Side-chain substitutions in a minibinder against a bacterial ArsR-type protein

The target, a bacterial HTH arsR-type domain-containing protein: MENEQVQIEEKIDYSSADQERDIETASRSLKAMSHPLRLMILCKLGEGEFSVQDIVDNVGTSQSNISQHLAILRDKGILSARKDANKVFYKVSDFKTLKLIDMMREVFCSKHN

The starting binder, 63 residues long: MSEEERRRVRPFLRAYRRAERAADERGEPRRAAGSGRLRLTKEERRETFEAAMAFLEFLSLEQ

In silico complex, binder last:
């Protein structure tokens, strides 16, 4: 039985808001990894920052296909993009998302068993 | 995010936080910017993997 009361929202809001953000981040991150190409992209990126060309060189398929999945990941808040000269670079967008992605790389991309 | 989706991701988040807390208790604290590696036991890895797979299987049924 939770209090829907708004009078105490500050403290519970901070705790509830943090918990809700974690749930949203986990759901978004796992959904992003539910596609084979996006999983490969996220495994390649890790803590790094890479140009679209670097990602294509490592993951394969066409640049158009990779760019489409990168845009999906950016639009969902998983990746951020940065322009430098003639190139666009991608990295995981924030610290909480990065921690979760690193855990999932440990779970999915290592010898799990 | 749908209500069902929220329910189905909670087991993963719970396993993730349990593994994180256990690693912290072993003296493997989280470091800023991921400089310290979070090392999991085989059991922690398996539990987290199973919870993640359950959620991903749920997602595949929706897609």
């Amino acid at each position: 039985m939770e209090n829907e009361q708004v009078q105490i929202e500050e403290k519970i809001d901070y705790s509830s808001a943090d918990q809700e953000r974690d749930i949203e981040t986990a759901s978004r991150s796992l959904k992003a990894m539910s596609h084979p190409l996006r999983l490969m992209i996220l495994c390649k990126l890790g803590e790094g920052e890479f140009s679209v060309q670097d990602i294509v060189d490592n993951v394969g398929t066409s640049q158009s296909n990779i760019s489409q999945h990168l845009a999906i990941l950016r639009d969902k808040g998983i990746l951020s993009a940065r322009k430098d000269a003639n190139k666009v670079f991608y990295k995981v967008s924030d610290f909480k998302t990065l921690k979760l992605i690193d855990m999932m790389r440990e779970v999915f991309c290592s010898k799990h068993n | 995010m749908s209500e069902e989706e929220r329910r189905r991701v909670r087991p993963f988040l719970r396993a993730y936080r349990r593994a994180e807390r256990a690693a912290d208790e072993r003296g493997e604290p989280r470091r800023a910017a991921g400089s310290g590696r979070l090392r999991l036991t085989k059991e922690e890895r398996r539990e987290t993997f199973e919870a993640a797979m359950a959620f991903l299987e749920f997602l595949s049924l929706e897609q």

The site is mostly helical. One target stretch runs from Glu20 to Ser34 and includes Ile23, Ala26 and Leu30; another runs from Lys99 to Phe108 and includes Met103, Met104 and Val107. The binder covers them with two helices and a connecting loop, pairing charges around a hydrophobic middle. All structures and outcomes here come from computer prediction, and none has been measured. Each candidate is made from the running best and compared with it.

Candidate 1. Binder Leu56 to Trp, in helix 2, is favored by the calculation. The leucine packs against target Leu30 and Ser34. Tryptophan keeps both, extends to target Met33, Met104 and Phe108, and hydrogen bonds to the backbone of target Leu30. The likely advantage is a ring broad enough to span both target stretches, with an NH to anchor it. This becomes the running best.

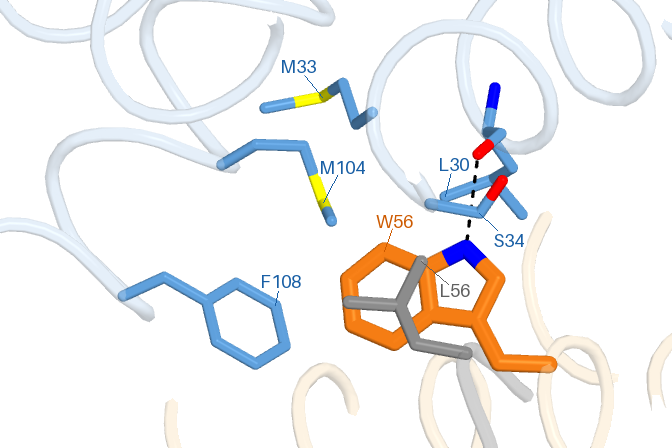
Leu56 to Trp, with the old side chain gray, the new one orange, and target Leu30, Met33, Ser34, Met104 and Phe108 blue. Only one of the repeated predictions is pictured each time, with dashes for its possible hydrogen bonds; a bond that most other predictions lack is treated as absent in the text.

Candidate 2. Binder Met1 to Leu, Arg6 to Ala, Arg17 to Leu and Phe49 to Tyr are together strongly disfavored. No reliable pose emerges, so only the old contacts can guide us. Met1 lies against target Ile23, Glu24 and Ser27, Phe49 against target Val107 and Phe108, and the helix 1 arginines pair with target Glu20 and Asp22. Removing both positive charges opposite this acidic patch is a plausible cause, though the substitutions cannot be separated.

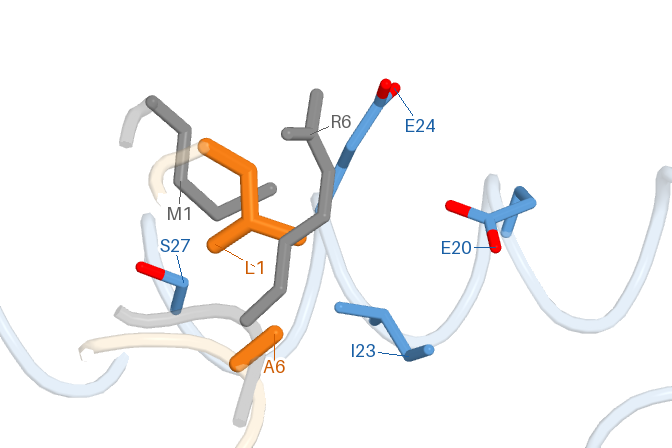
Met1 to Leu and Arg6 to Ala, overlaid on the earlier pose, with target Glu20, Ile23, Glu24 and Ser27.

Candidate 3. The calculation disfavors the combination of binder Arg8 to Leu, Arg10 to Glu, Asp24 to Asn and Gly36 to Glu. Positions 8 and 24 make no lasting target contact either way. Glu10 packs on target Ile23, which arginine only grazes, and loop residue 36 stays marginal, brushing target Lys99 and Asp102 in place of Glu47 and Asp102. Other contacts shift both ways: binder Ser35 gains a hydrogen bond to target Glu47, for instance, while Trp56 stops packing on target Leu30. That loss may matter, as may the added negative charge near target acids.

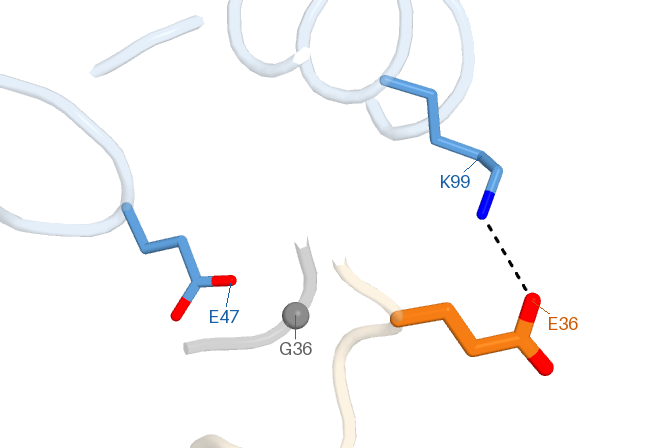
Gly36 to Glu, with target Glu47 and Lys99.

Candidate 4. Binder Met1 to Ala, Arg17 to Glu, Met53 to Leu and Trp56 to Tyr are heavily disfavored as a set. The complex can no longer be placed with confidence. Glu17 would put a negative charge where arginine pairs with target Asp22, and Tyr56 offers a smaller ring to the patch around target Leu30 and Met104. Either could be responsible. Ala1 also shortens a packing side chain, whereas Met53 only skims target Phe108 to begin with.

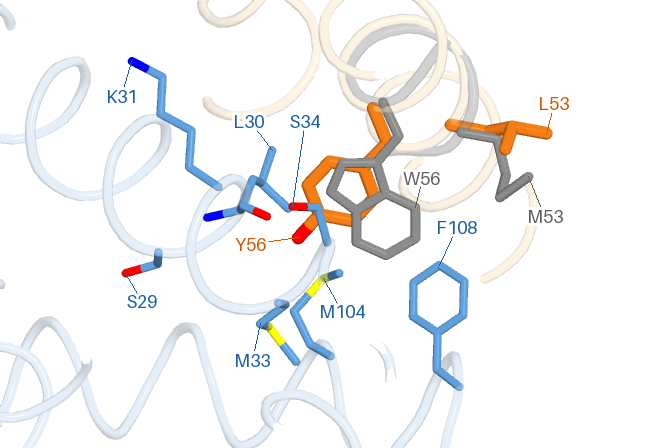
Trp56 to Tyr and Met53 to Leu, superposed on the earlier pose, with target residues including Leu30, Met33, Met104 and Phe108.

Candidate 5. With binder Glu5 to Trp, Tyr16 to Ser, Leu40 to Arg and Phe55 to Trp, the design is strongly disfavored. There is no dependable pose, and every substitution disturbs an existing contact. Glu5 pairs with target Lys31, Tyr16 covers target Lys99, Leu100 and Met103, and loop Leu40 rests on target Met103 and Glu106. Phe55 sits against target Ser27 and Leu30, where tryptophan might be too bulky. The blame cannot be divided.

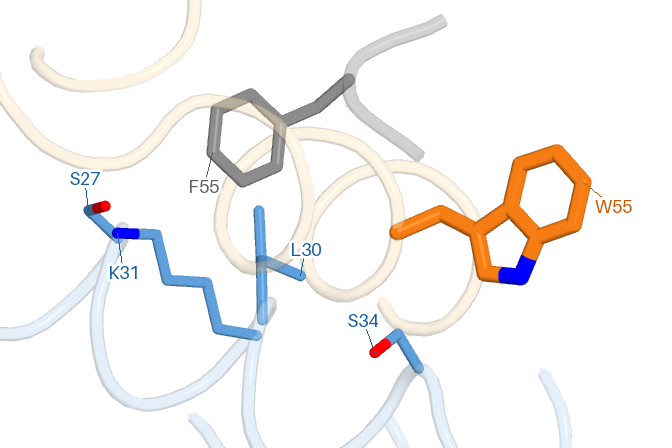
Phe55 to Trp, placed on the earlier pose, with target Ser27, Leu30, Lys31 and Ser34.

Candidate 6. Binder Arg10 to Leu, Pro29 to Glu, Arg45 to Lys and Phe49 to Gly are jointly favored. Leu10 turns a glancing contact with target Ile23 into hydrophobic packing, Lys45 preserves the salt bridge to target Glu106, and loop position 29 stays off the interface. Binder Glu5 also gains a hydrogen bond to target Ser27, while Met1 leaves target Glu24. Gly49 gives up most of the packing on target Val107 and Phe108, so the contacts do not fully explain the gain. All four substitutions carry forward, with none singled out for credit.

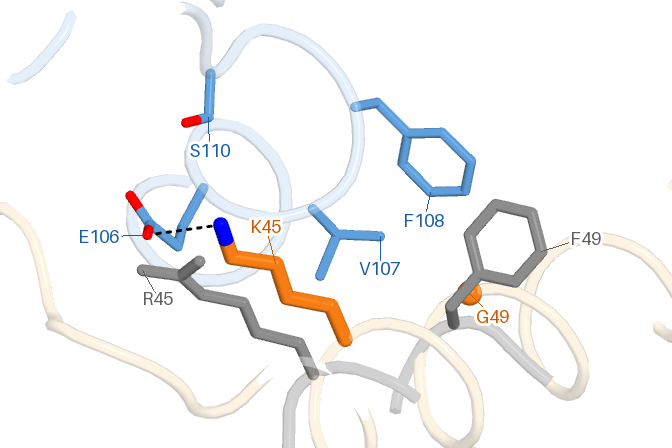
Arg45 to Lys and Phe49 to Gly, with target Glu106, Val107, Phe108 and Ser110.

Candidate 7. The calculation favors binder Ser35 to Arg with Thr48 to Val. In helix 2, valine replaces threonine's hydroxyl with a methyl, keeping target Val107 and adding target Met103. Loop residue 35 loses its faint contact with target Glu47, and binder Leu40 gains a backbone hydrogen bond to target Glu106. A nonpolar side chain on a nonpolar patch is the simplest explanation, although valine is not tested alone. Both substitutions join the running best.

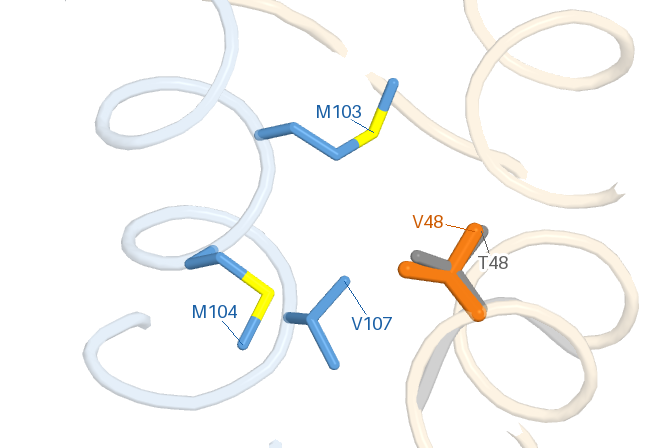
Thr48 to Val, with target Met103, Met104 and Val107.

Candidate 8. On its own, binder Phe55 to Tyr is disfavored by the calculation. The helix 2 ring still packs on target Leu30, but its packing against target Ser27 becomes a hydrogen bond. Presumably that bond does not repay the cost of taking a hydroxyl out of water and fitting it here. Phenylalanine stays.

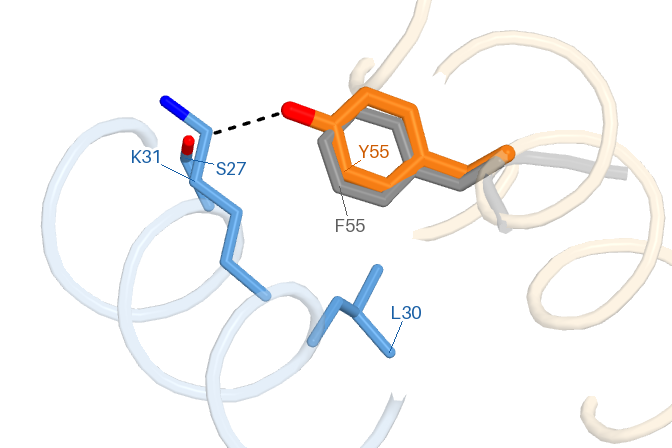
Phe55 to Tyr, with the old binder overlaid on the new pose, beside target Ser27, Leu30 and Lys31.

Candidate 9. Binder Tyr16 to Gln, in helix 1, is strongly disfavored. This substitution alone leaves the prediction without a trustworthy pose. Tyrosine lies across target Lys99, Leu100 and Met103, and a slimmer, polar amide probably cannot replace that flat packing surface. The same reasoning fits the serine in candidate 5.

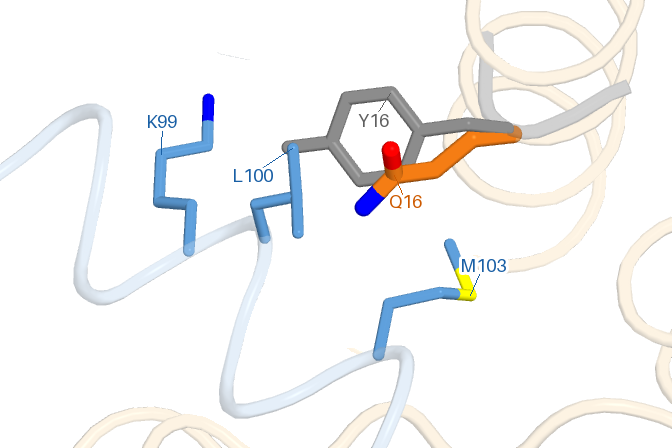
Tyr16 to Gln, overlaid on the earlier pose, with target Lys99, Leu100 and Met103.

Candidate 10. Binder Glu20 to Ser is neither favored nor disfavored. The helix 1 salt bridge to target Lys99 gives way to light contact with target Lys99 and Met103, and the backbone hydrogen bond from binder Leu40 disappears. Neither interaction seems essential, perhaps because water competes well for such polar groups. The running best keeps Glu20.

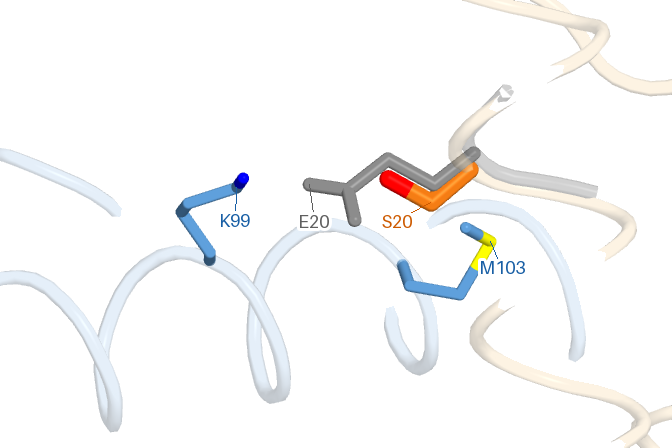
Binder Glu20 to Ser, with target Lys99 and Met103.

Candidate 11. Binder Glu5 to Asp, Arg6 to Gly, Phe12 to Leu and Leu13 to Val, all in helix 1, are sharply disfavored. No convincing pose remains. Each side chain gets smaller: Glu5 and Arg6 normally reach target Lys31 and Glu20, Phe12 spans target Ala26, Leu30, Leu100 and Met104, and Leu13 meets target Asp22 and Ile23. Lost reach may be compounded by a less stable helix, since glycine, aspartate and valine are poorer helix formers than the residues they replace.

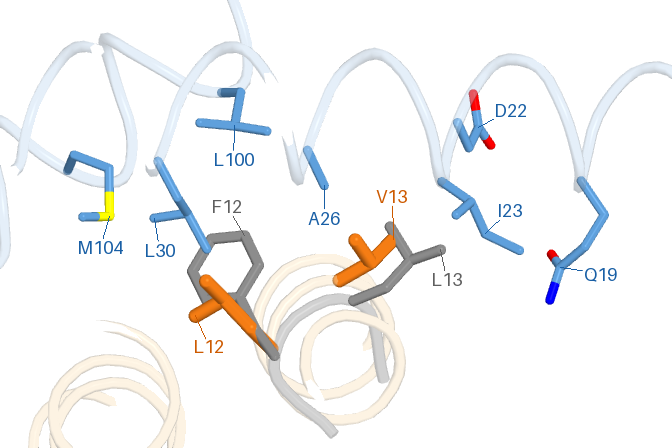
Phe12 to Leu and Leu13 to Val, set on the earlier pose, with target residues including Ile23, Ala26, Leu30 and Met104.

Candidate 12. The calculation strongly disfavors binder Phe12 to Gln, Arg17 to Tyr, Arg39 to Glu and Ala52 to Val. The binder's placement is too uncertain to give new contacts. Gln12 would bring an amide into the hydrophobic middle, Tyr17 cannot form the salt bridge to target Asp22, and Glu39 would sit near the like-charged target Glu106. Val52 might crowd target Phe108, against which alanine already packs. Any of these could contribute.

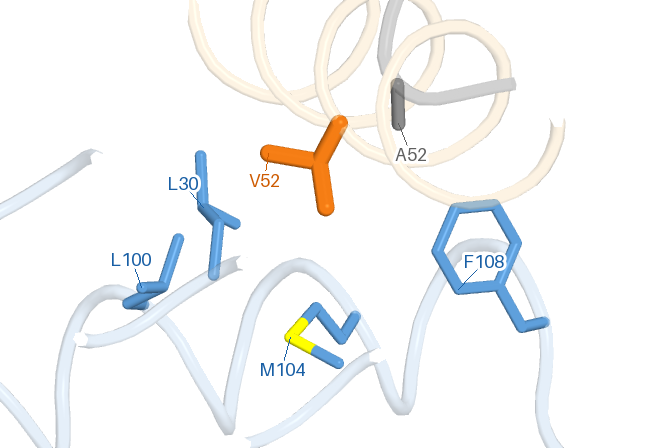
Ala52 to Val, with target Leu30, Leu100, Met104 and Phe108.

Candidate 13. Binder Glu3 to Pro leaves the calculation indifferent. Neither residue engages the target, and proline is often tolerated in the first turn of a helix, as here. The distant backbone hydrogen bond from binder Leu40 drops out again without evident cost. Proline is not retained.

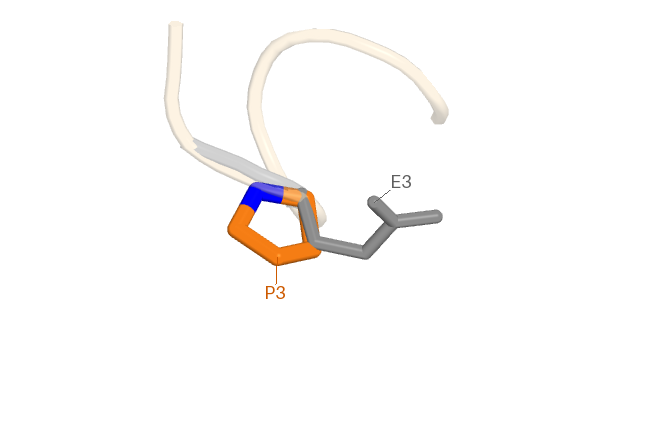
Glu3 to Pro, with no target residue near enough to draw.

Candidate 14. Binder Arg31 to Tyr comes out about level with the running best. This loop arginine has no persistent target contact, and tyrosine only brushes target Phe95, apparently too lightly to matter. Arginine stays.

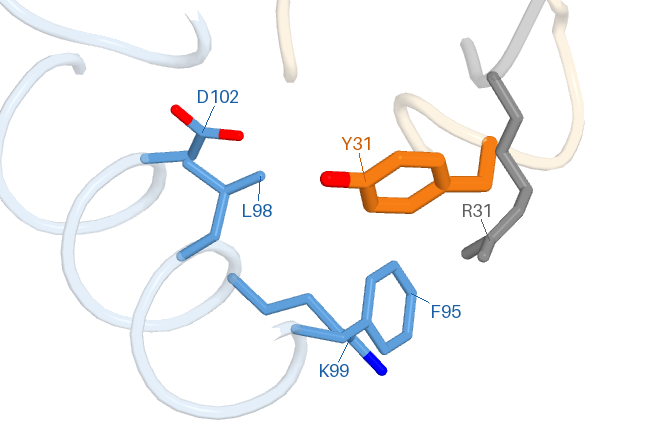
Arg31 to Tyr, with target Phe95, Leu98, Lys99 and Asp102.

Candidate 15. The calculation shows no real preference for or against binder Arg31 to Gly. Glycine makes no steady contact either, although neighboring binder Arg30 now packs on target Phe95. With arginine, tyrosine and glycine faring alike, this loop position appears permissive. The running best is unchanged.

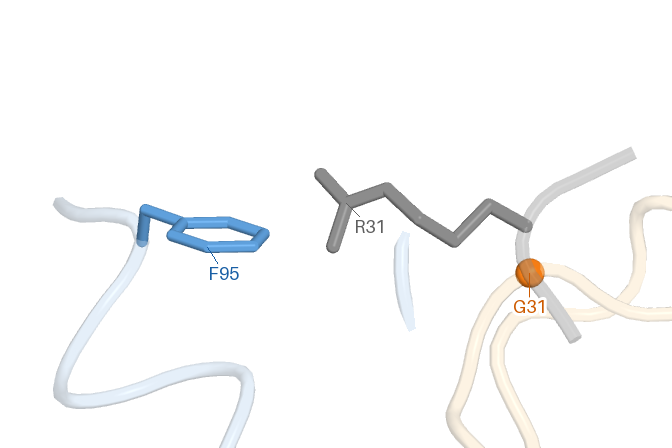
Arg31 to Gly, with target Phe95.

Candidate 16. Binder Arg39 to Pro together with Phe55 to Tyr is disfavored. Tyr55 again trades packing on target Ser27 for a hydrogen bond, and Pro39, like arginine, only grazes target Glu106. Nearby, binder Leu38 leaves target Met103, while Lys45 loses its salt bridge to target Glu106 and packs on target Val107. Tyrosine alone is disfavored in candidate 8, so it may account for this result; proline's share is unclear.

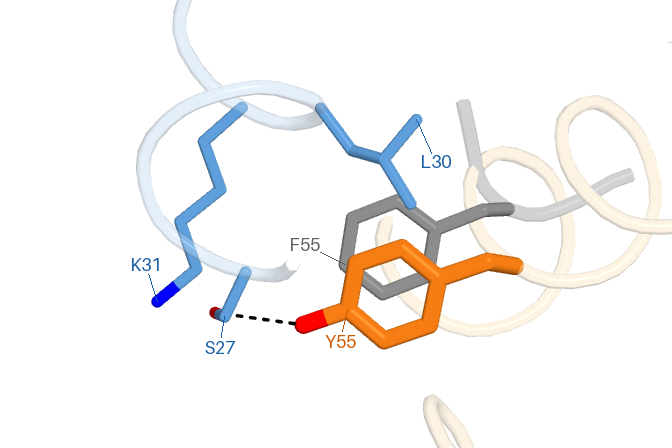
Phe55 to Tyr, with target Ser27, Leu30 and Lys31.

Candidate 17. Binder Met1 to Ile, Val9 to Ile, Leu13 to Ala and Glu20 to Asp are strongly disfavored in combination. Ile9 adds target Ile23 and Leu30 to valine's contacts with Ala26 and Ser27, and Asp20 keeps the salt bridge to target Lys99. However, Ile1 makes only light contacts, Ala13 abandons target Asp22 and Ile23 and merely skims target Tyr14, and binder Phe55 loses target Ser27. A gap at position 13 is a reasonable suspect, consistent with candidate 11, but it is not isolated.

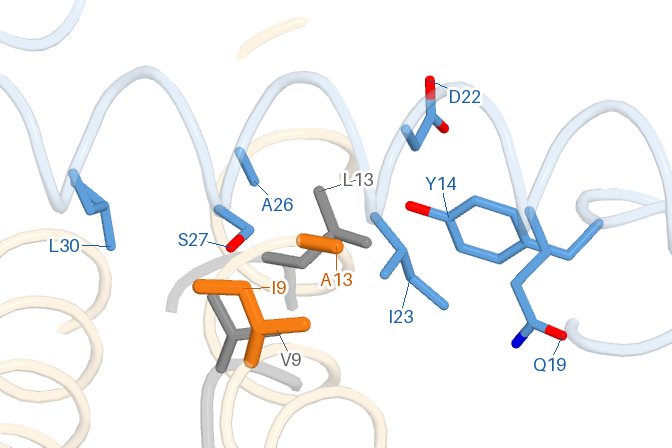
Val9 to Ile and Leu13 to Ala, with target residues including Asp22, Ile23, Ala26, Ser27 and Leu30.

The overall best is candidate 7, which carries Arg10 to Leu, Pro29 to Glu, Ser35 to Arg, Arg45 to Lys, Thr48 to Val, Phe49 to Gly and Leu56 to Trp. The calculation strongly favors it over the start and models its interface with confidence.

Its sequence: MSEEERRRVLPFLRAYRRAERAADERGEERRAAGRGRLRLTKEEKREVGEAAMAFWEFLSLEQ

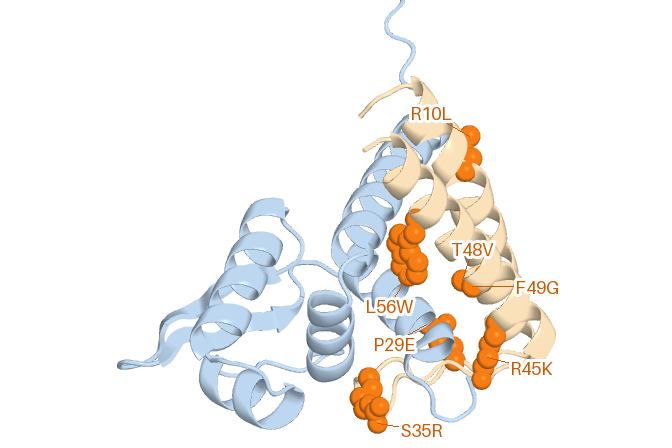
The final complex, with the target pale blue, the binder pale orange and side chains that differ from the start as orange spheres.

Against this target, the predictions favor aromatic side chains on the hydrophobic surface shared by its two helical stretches. Single substitutions give the clearest evidence: Trp at binder position 56 to span target Leu30, Met33, Met104 and Phe108, Tyr at 16 to cover target Lys99, Leu100 and Met103, and Phe rather than Tyr at 55, beside target Ser27 and Leu30.

Grouped substitutions give weaker support for Phe at binder position 12, Leu at 10 and 13 against target Ile23, and Val at 48 against target Met103 and Val107. The favored design also matches charges around this core, with binder Arg6 and Arg17 facing target Glu20 and Asp22, binder Glu5 facing target Lys31, and binder Lys45 facing target Glu106. Binder positions 3, 20 and 31 tolerate the single changes tried, and position 49 can do without its ring.

The predictions argue against a smaller polar residue at binder position 16 and an added hydroxyl at 55, even one that forms a hydrogen bond. More tentatively, they argue against shrinking positions 12 and 13 or removing the positive charges that face the target's acidic patch.